# Fitting a helical minibinder to a glyoxalase family protein

A protein surface made largely of loops poses an awkward chemical problem. Exposed backbone groups and charged side chains lie beside aromatic rings and small nonpolar patches, and a binder has to cover the nonpolar parts without stranding the polar ones away from water. The site considered here is such a surface, on a glyoxalase family protein from Pseudomonadota, and the binder is a helical minibinder of 64 residues. All structures and binding effects described here are computed, and none is measured.

Target sequence: MSRIFGEIRQVAYITDDMDRTLAFLSETAGIGPWFVARDVTLKDVTYRGTTCDLRIGAALANSGALQIEVIQQHNDVPSMYTEFTDRNGFGLIPQHYSAWPTAYDATLRRALDAGFEVIQEGRSAYGPLSYLQHPETPDFYMELTELTAERKSIFDQVRDAADGWDGSDPVREGWPTPKV

Starting binder: MSPRARRLQRHLKYLVRQIRAFKAYMRQTGTTDTPFTQDILLLLKESYARTAREFREAVRRGDR

Backbone model:
């Protein structure tokens, strides 16, 4: 695991067509089941120092211990997603990795001390998140998401649904509800 | 009802579960009347209203 971030728990992709992407990942790549939130509730989002009215959907599934996230941005506002897709287009190209620290503030401080910069941040219902970039490697994006009890419950249920999955009901509407 | 309308209906059911879960979280944490939790609840209700409008439009335009 990283001495800065801890364990990397997720890889994420940006899509322009959520349903087509999830059909490929579930039917052809055999990854699932997928839990798709068509609107992710976010508050206090900033992108490179500017208030960002970010509108996204996000789908989650697991391949063993690794979570795979697919994000679709619904609106035209500049974001860390649009800066990536403007350069690289849309595809199954890894966009960011995520770690889930329980000691979020201490982890963020270590990353800043190492020269990473927060380029986007916000809060969801159950905690904060930040996207980090280092000026020496601008194509490497790292997310920190605080592993609150509610988030851990959601992520564990996504992982557990993949264990022994037989391919049935491959795309499910909404993320699991926390059990805390 | 069309496949899109059915998907929107399932998403509405999810939003109801989310609102209920967040209200339970607010009670459990003693945060029922903080600005942050009230703003989150409002955003969830706005997402529901938006999705409900899309659902009604999809039903009106779908193959009946």
């Amino acid at each position: 695991m990283s001495r800065i971030f801890g364990e990397i728990r997720q890889v994420a992709y940006i899509t322009d067509d959520m349903d087509r992407t999830l059909a490929f990942l579930s039917e052809t790549a055999g990854i699932g089941p997928w839990f798709v939130a068509r609107d992710v509730t976010l508050k206090d989002v900033t992108y490179r120092g500017t208030t960002c009215d970010l509108r996204i959907g996000a789908a989650l599934a697991n391949s063993g211990a690794l979570q795979i996230e697919v994000i679709q941005q619904h609106n035209d506002v500049p974001s860390m997603y649009t800066e990536f897709t403007d350069r690289n287009g849309f595809g199954l190209i890894p966009q960011h990795y995520s770690a889930w620290p329980t000691a979020y503030d201490a982890t963020l401080r270590r990353a800043l001390d190492a020269g990473f910069e927060v380029i986007q941040e916000g809060r969801s219902a159950y905690g904060p998140l930040s996207y980090l970039q280092h000026p020496e490697t601008p194509d490497f994006y790292m997310e920190l998401t605080e592993l609150t009890a509610e988030r851990k419950s959601i992520f564990d249920q996504v992982r557990d649904a993949a264990d022994g999955w037989d391919g049935s009901d491959p795309v499910r509407e909404g993320w699991p509800t926390p059990k805390v | 009802m069309s496949p899109r309308a059915r998907r929107l209906q399932r998403h509405l059911k999810y939003l109801v579960r989310q609102i209920r879960a967040f209200k339970a979280y607010m009670r459990q944490t003693g945060t029922t009347d903080t600005p942050f939790t009230q703003d989150i609840l409002l955003l969830l209700k706005e997402s529901y209203a938006r999705t409900a409008r899309e659902f009604r439009e999809a039903v009106r335009r779908g193959d009946r």

In the starting model, the binder's first helix places Arg7 in a salt bridge with target Asp19. Binder Arg10 lies against target Glu173, and binder His11 against target Arg38. Further along, binder Tyr14 rests on the target's Ala37, Gly174 and Trp175, while binder Phe22 and Tyr25 share target Tyr126.

The second helix brings binder Phe36, Ile40 and Leu43 to a patch formed by the target's Thr41, Lys43, Arg123 and Ala125. Both chains have an Asp39: the binder's pairs with target Lys43, and the target's with binder Ser47 and Arg50.

Each variant is built on the current lead, initially the starting binder, and compared with it. Mutations always refer to the binder.

## A21R

My prediction is that A21R greatly weakens binding. Binder Ala21 only grazes the target's Tyr126, Thr177 and Pro178, and with arginine there the model finds no reliable placement for the binder. A methyl group may fit this spot where a long, charged chain cannot. The starting binder remains the lead.

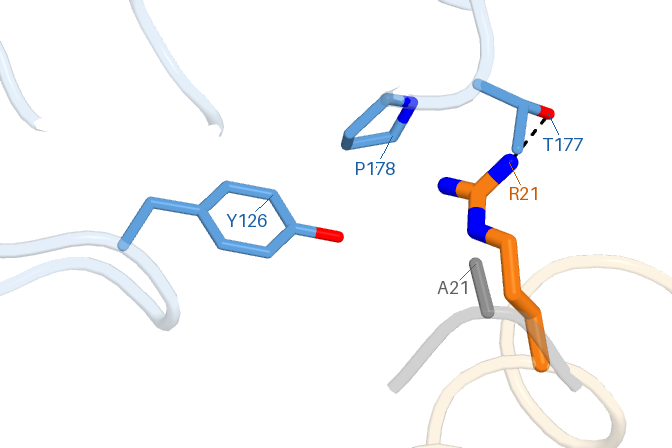
A21R beside target Tyr126, Thr177 and Pro178, with the old side chain in gray, the new one in orange and target residues in blue. In every panel, a dashed line is a polar contact in that particular model; the text goes by what most predictions agree on, which may be fewer bonds.

## H11L, Y14K and F36I

Binding is evaluated for H11L, Y14K and F36I together, and the prediction is that they hurt it severely. No dependable complex emerges. Binder His11 loses the ring that lay on target Arg38, Tyr14 the ring on target Trp175, and Phe36 the ring against target Lys43 and Arg123. Losing so much flat surface is a plausible cause, but the mutations cannot be judged separately. None is kept.

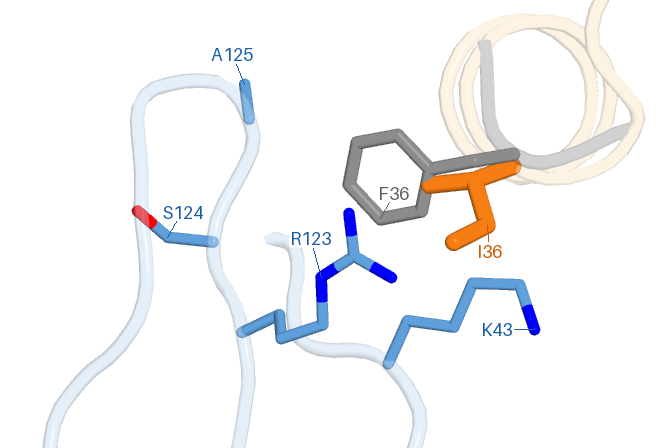
F36I near target Lys43, Arg123, Ser124 and Ala125, with the variant laid onto the earlier design's pose.

## R10E, Y14R and L42R

The mutant combining R10E, Y14R and L42R is classed as strongly affinity-reducing in the model, and its position on the target is uncertain. R10E puts a negative charge where the binder meets target Glu173. Y14R removes a ring that both covers target Ala37 and hydrogen-bonds to the backbone of target Trp175. Binder Leu42 has no lasting contact to lose. The first two mutations are the likelier culprits, and the lead is unchanged.

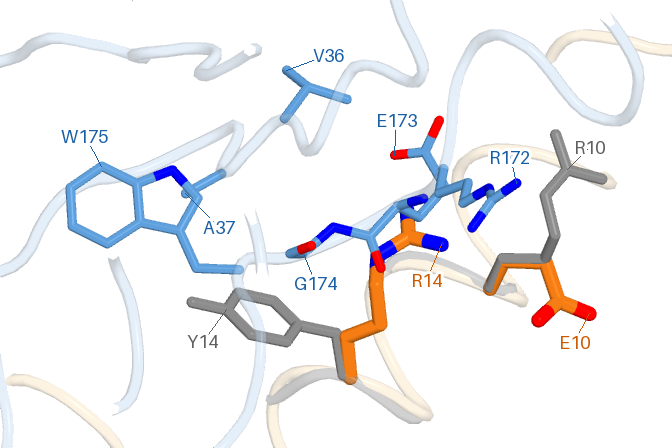
Y14R and R10E near target Ala37, Glu173, Gly174 and Trp175, with the variant laid onto the earlier design's pose.

## K13R

I expect K13R to leave binding about the same. Neither lysine nor arginine at this position holds a contact with the target, and the charge is conserved. Binder Arg17 gains a hydrogen bond to target Thr177, with no evident overall benefit. The mutation is not retained.

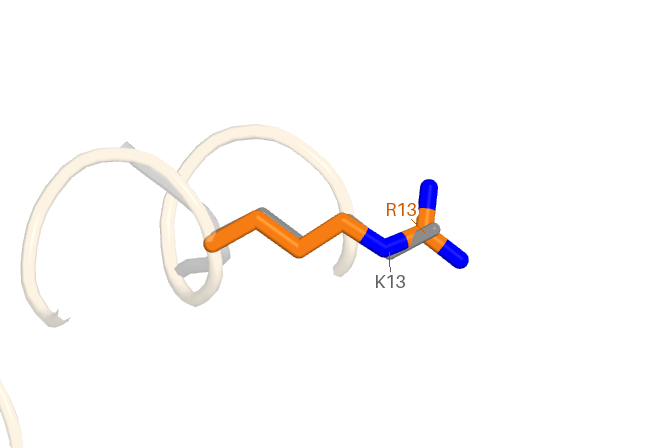
K13R, with no target residue close enough to be drawn.

## R10A

R10A, when evaluated, helps predicted binding. Alanine still lies against target Glu173, where the arginine made contact without forming a salt bridge. Binder Arg17 now hydrogen-bonds to target Thr177 and the backbone of target Trp175, while binder His11 leaves target Arg38.

A small residue that favors helices may let this segment settle more closely. The Thr177 bond alone is an unlikely explanation, since it also appears with K13R. R10A becomes the current lead.

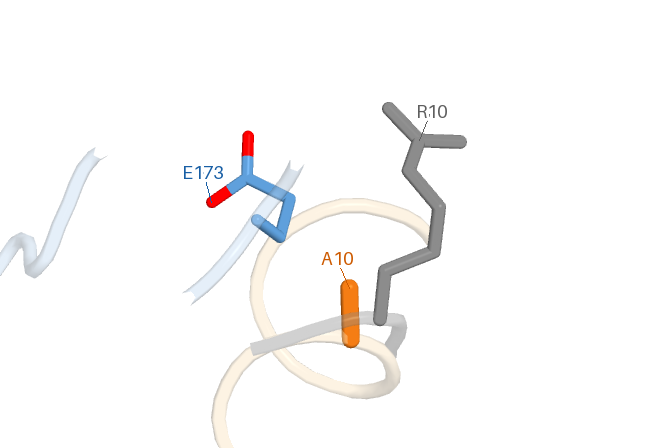
R10A beside target Glu173.

## F22W

The F22W mutant is computed to be affinity-reducing. Tryptophan touches the same target residues as phenylalanine, Ala125 and Tyr126. Elsewhere, binder His11 gains contacts with target Ala37 and Arg38, and binder Tyr14 loses its hydrogen bond to the target backbone. The larger ring may nudge the helix out of its best position, although the contacts do not settle the matter. Phe22 stays.

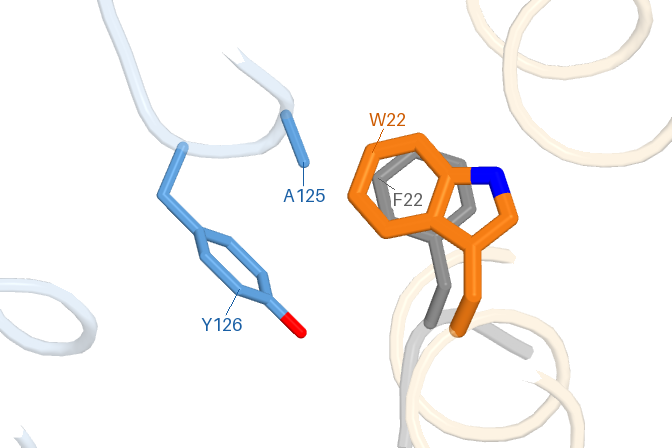
F22W against target Ala125 and Tyr126.

## R7G, R17Q and Y25Q

My expectation is that R7G, R17Q and Y25Q together weaken binding sharply. The model cannot settle on a bound arrangement. Glycine forfeits the salt bridge to target Asp19 and tends to loosen helices. Glutamine shortens the reach of binder residue 17 toward target Trp175 and Thr177, and at position 25 it removes the ring lying on target Tyr126 and Glu150. Any of these could matter, and all are discarded.

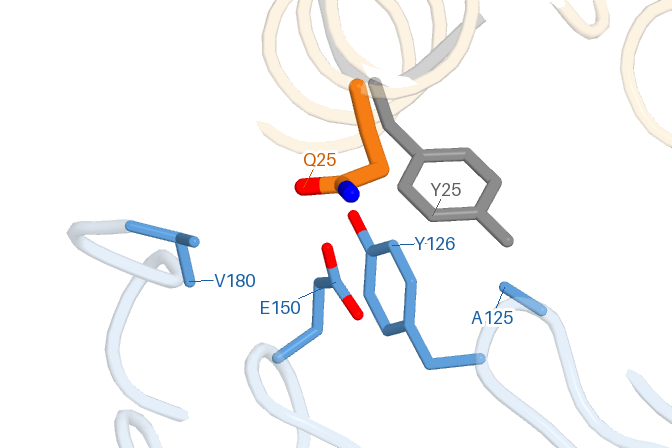
Y25Q near target Ala125, Tyr126, Glu150 and Val180, with the variant laid onto the earlier design's pose.

## Y14R, F36I and T37L

Evaluation of Y14R, F36I and T37L predicts that they hurt binding badly. No credible placement is found. Binder Thr37 makes no persistent target contact, so suspicion falls on the rings removed from beside target Trp175 and Arg123. Replacing binder Tyr14 with a positive residue has repeatedly accompanied a large predicted loss, though always alongside other mutations. The R10A lead stands.

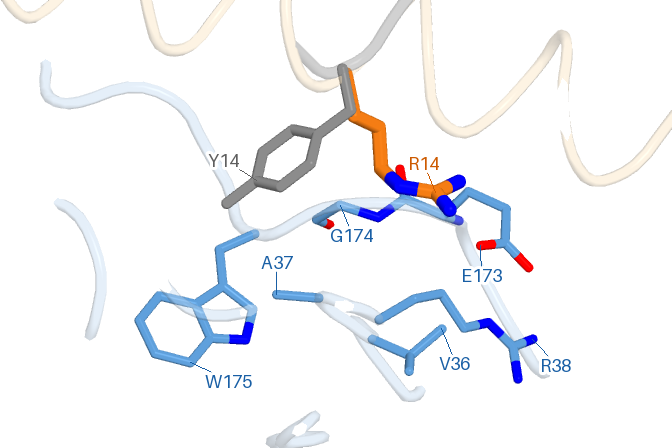
Y14R near target Ala37, Arg38, Gly174 and Trp175, with the variant laid onto the earlier design's pose.

## R7S, Y25R and I40Y

The R7S, Y25R and I40Y mutant falls in the strongly affinity-reducing class by prediction. Binder Tyr40 extends the isoleucine's contact with target Ala125 to Thr41 and Ser124, and hydrogen-bonds to the target backbone. Binder Arg25 keeps the tyrosine's partners and bonds to the backbone of target Ala125. However, binder Ser7 trades the Asp19 salt bridge for a hydrogen bond to target Arg38, and binder Phe22 loses target Tyr126.

New hydrogen bonds must repay the cost of displacing water, and here they apparently do not offset what is lost. The variant is set aside.

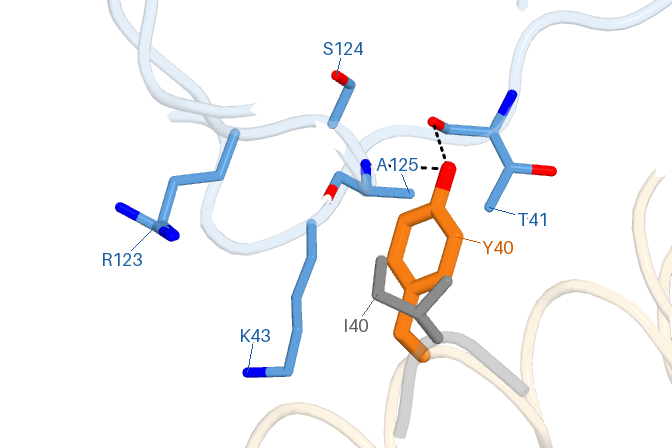
I40Y among target Thr41, Lys43, Arg123, Ser124 and Ala125.

## H11S, F36M and I40L

I predict that H11S, F36M and I40L together strengthen binding. Binder Met36 keeps the phenylalanine's contacts with target Lys43 and Arg123, and binder Leu40 reaches Lys43 as well as Ala125. Binder Ser11, like the histidine in the current lead, hardly meets the target. Binder Leu44 comes to rest on target Thr41, while binder Tyr14 gives up its backbone hydrogen bond.

Methionine and leucine suit helices and may mold well to the hydrocarbon stems of lysine and arginine. No single mutation can take the credit, and all three join R10A in the new lead.

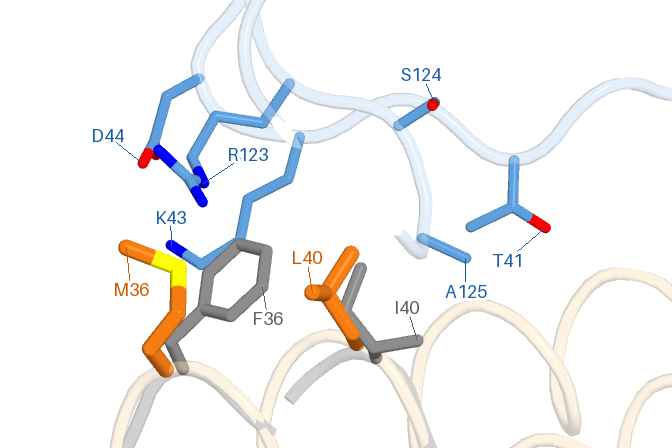
F36M and I40L near target Thr41, Lys43, Arg123 and Ala125.

## L44V

Binding is next evaluated for L44V, which is predicted to hurt it greatly. Binder Leu44 lies on target Thr41, and the valine variant has no well-defined bound position. Valine is shorter and branches close to the backbone, so it may both fall short of the threonine and destabilize the helix. Leu44 is retained.

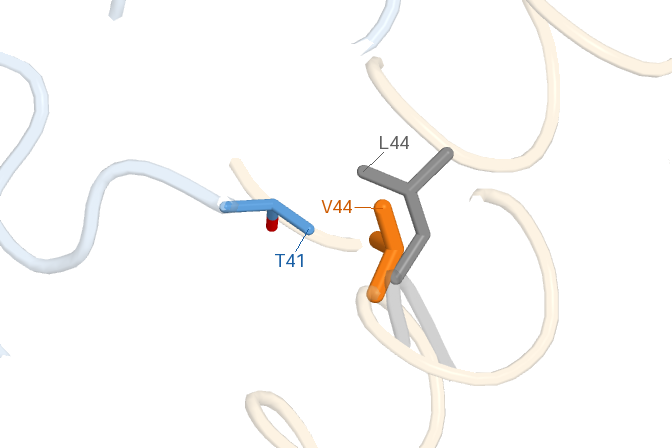
L44V beside target Thr41.

## F22W with Ser11, Met36 and Leu40

On this lead, the F22W mutant is classified by the computation as strongly affinity-reducing. The model no longer places the binder with any certainty. Since tryptophan fares worse in both backgrounds, the space by target Ala125 and Tyr126 probably suits the smaller ring. The lead keeps its phenylalanine.

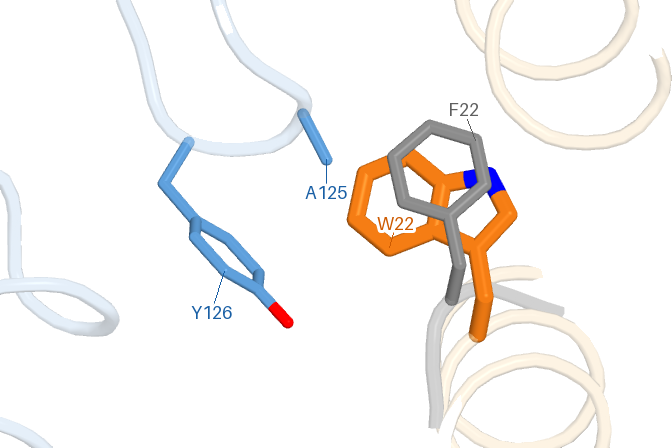
F22W near target Ala125 and Tyr126.

## R7N, M36D and T51V

My forecast is that R7N, M36D and T51V weaken binding substantially. Binder Asp36 forms salt bridges with target Lys43 and Arg123, where methionine simply lay against them, but the whole binder shifts. Binder Asn7 leaves target Asp19 for the backbone of Val171, and binder Val51 meets target Glu173. Binder Tyr14 loses target Ala37 and Trp175. Attractive local charge pairs seem unable to compensate for the displaced first helix, and the lead is unchanged.

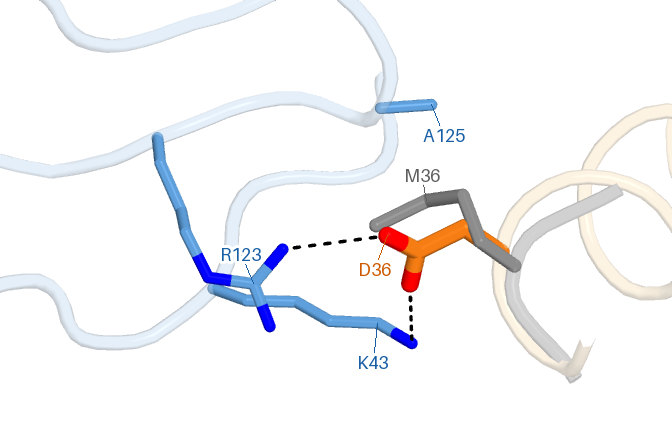
M36D near target Lys43, Arg123 and Ala125, with the old binder laid onto the new pose.

## R7Q, L43Q and R50Q

When R7Q, L43Q and R50Q are evaluated, they hurt predicted binding severely. The arginine replacements remove salt bridges to target Asp19 and Asp39. Binder Gln43 gives up the leucine's contact with target Lys43 in favor of target Asp39 and Thr41. The binder again moves, drawing its Tyr14 away from target Ala37 and Trp175. The lost charge pairs may have held the helices in register. These mutations are not kept.

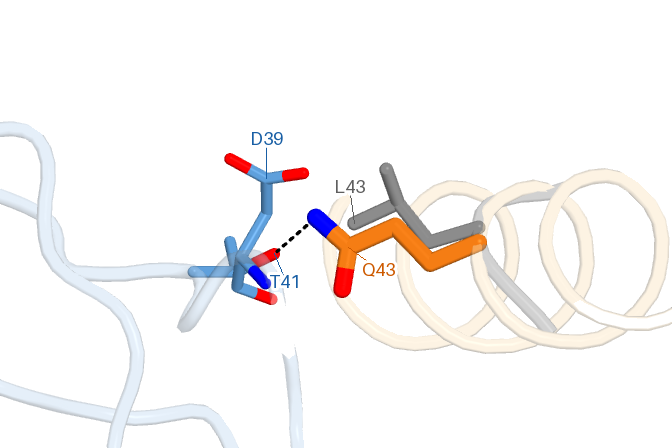
L43Q near target Asp39 and Thr41, with the old binder laid onto the new pose.

## Q28W

The Q28W mutant is modelled as strongly affinity-reducing. Binder Gln28 just brushes target Val180, and with tryptophan no trustworthy complex is obtained. The bulky ring may crowd this edge of the site, but so light a contact explains little. The current lead stands.

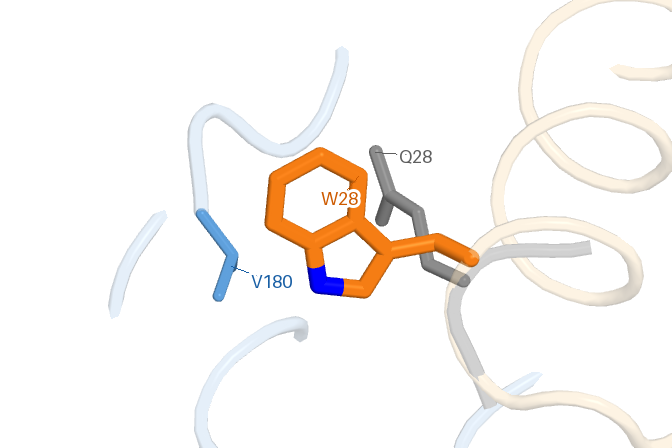
Q28W near target Val180, with the variant laid onto the earlier design's pose.

## What the predictions favor at this site

The best design carries R10A, H11S, F36M and I40L. Its interface is modelled with confidence, and its predicted binding is far better than that of the starting binder.

Final binder: MSPRARRLQASLKYLVRQIRAFKAYMRQTGTTDTPMTQDLLLLLKESYARTAREFREAVRRGDR

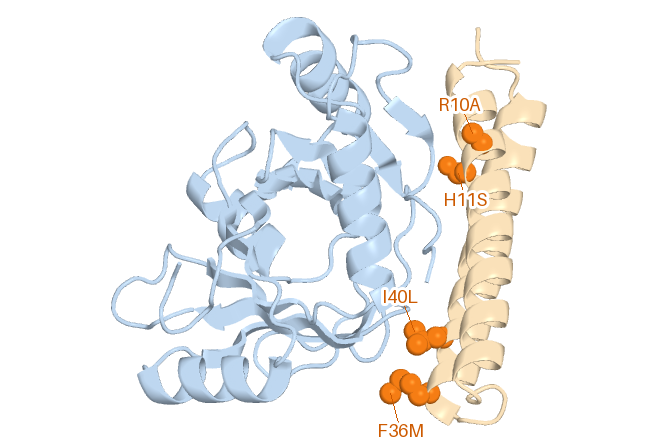
The whole final complex, with the target in pale blue, the binder in pale orange and side chains that differ from the start as orange spheres.

On the first helix, the predictions favor aromatic rings of moderate size: Tyr14 on target Ala37, Gly174 and Trp175, Phe22 on target Ala125 and Tyr126, and Tyr25 on target Tyr126 and Glu150. Alanine suits binder position 10, beside target Glu173, and serine is accommodated at 11. On the second helix, they favor nonpolar side chains with reach, namely Met36, Leu40, Leu43 and Leu44, over the target's Thr41, Lys43, Arg123 and Ala125.

The favored design also pairs binder Arg7 with target Asp19, binder Arg50 with target Asp39, and binder Asp39 with target Lys43, while binder Arg17 hydrogen-bonds to target Thr177. These assignments, like those of Tyr14, Tyr25, Met36, Leu40 and Leu43, rest on modelled contacts or grouped mutations and are correspondingly less certain.

The clearest warnings come from single mutations: the predictions disfavor arginine at binder position 21, tryptophan at 22 or 28, and valine at 44. More tentatively, they argue against giving up the aromatic contacts of the first helix or the arginine salt bridges in exchange for new polar contacts.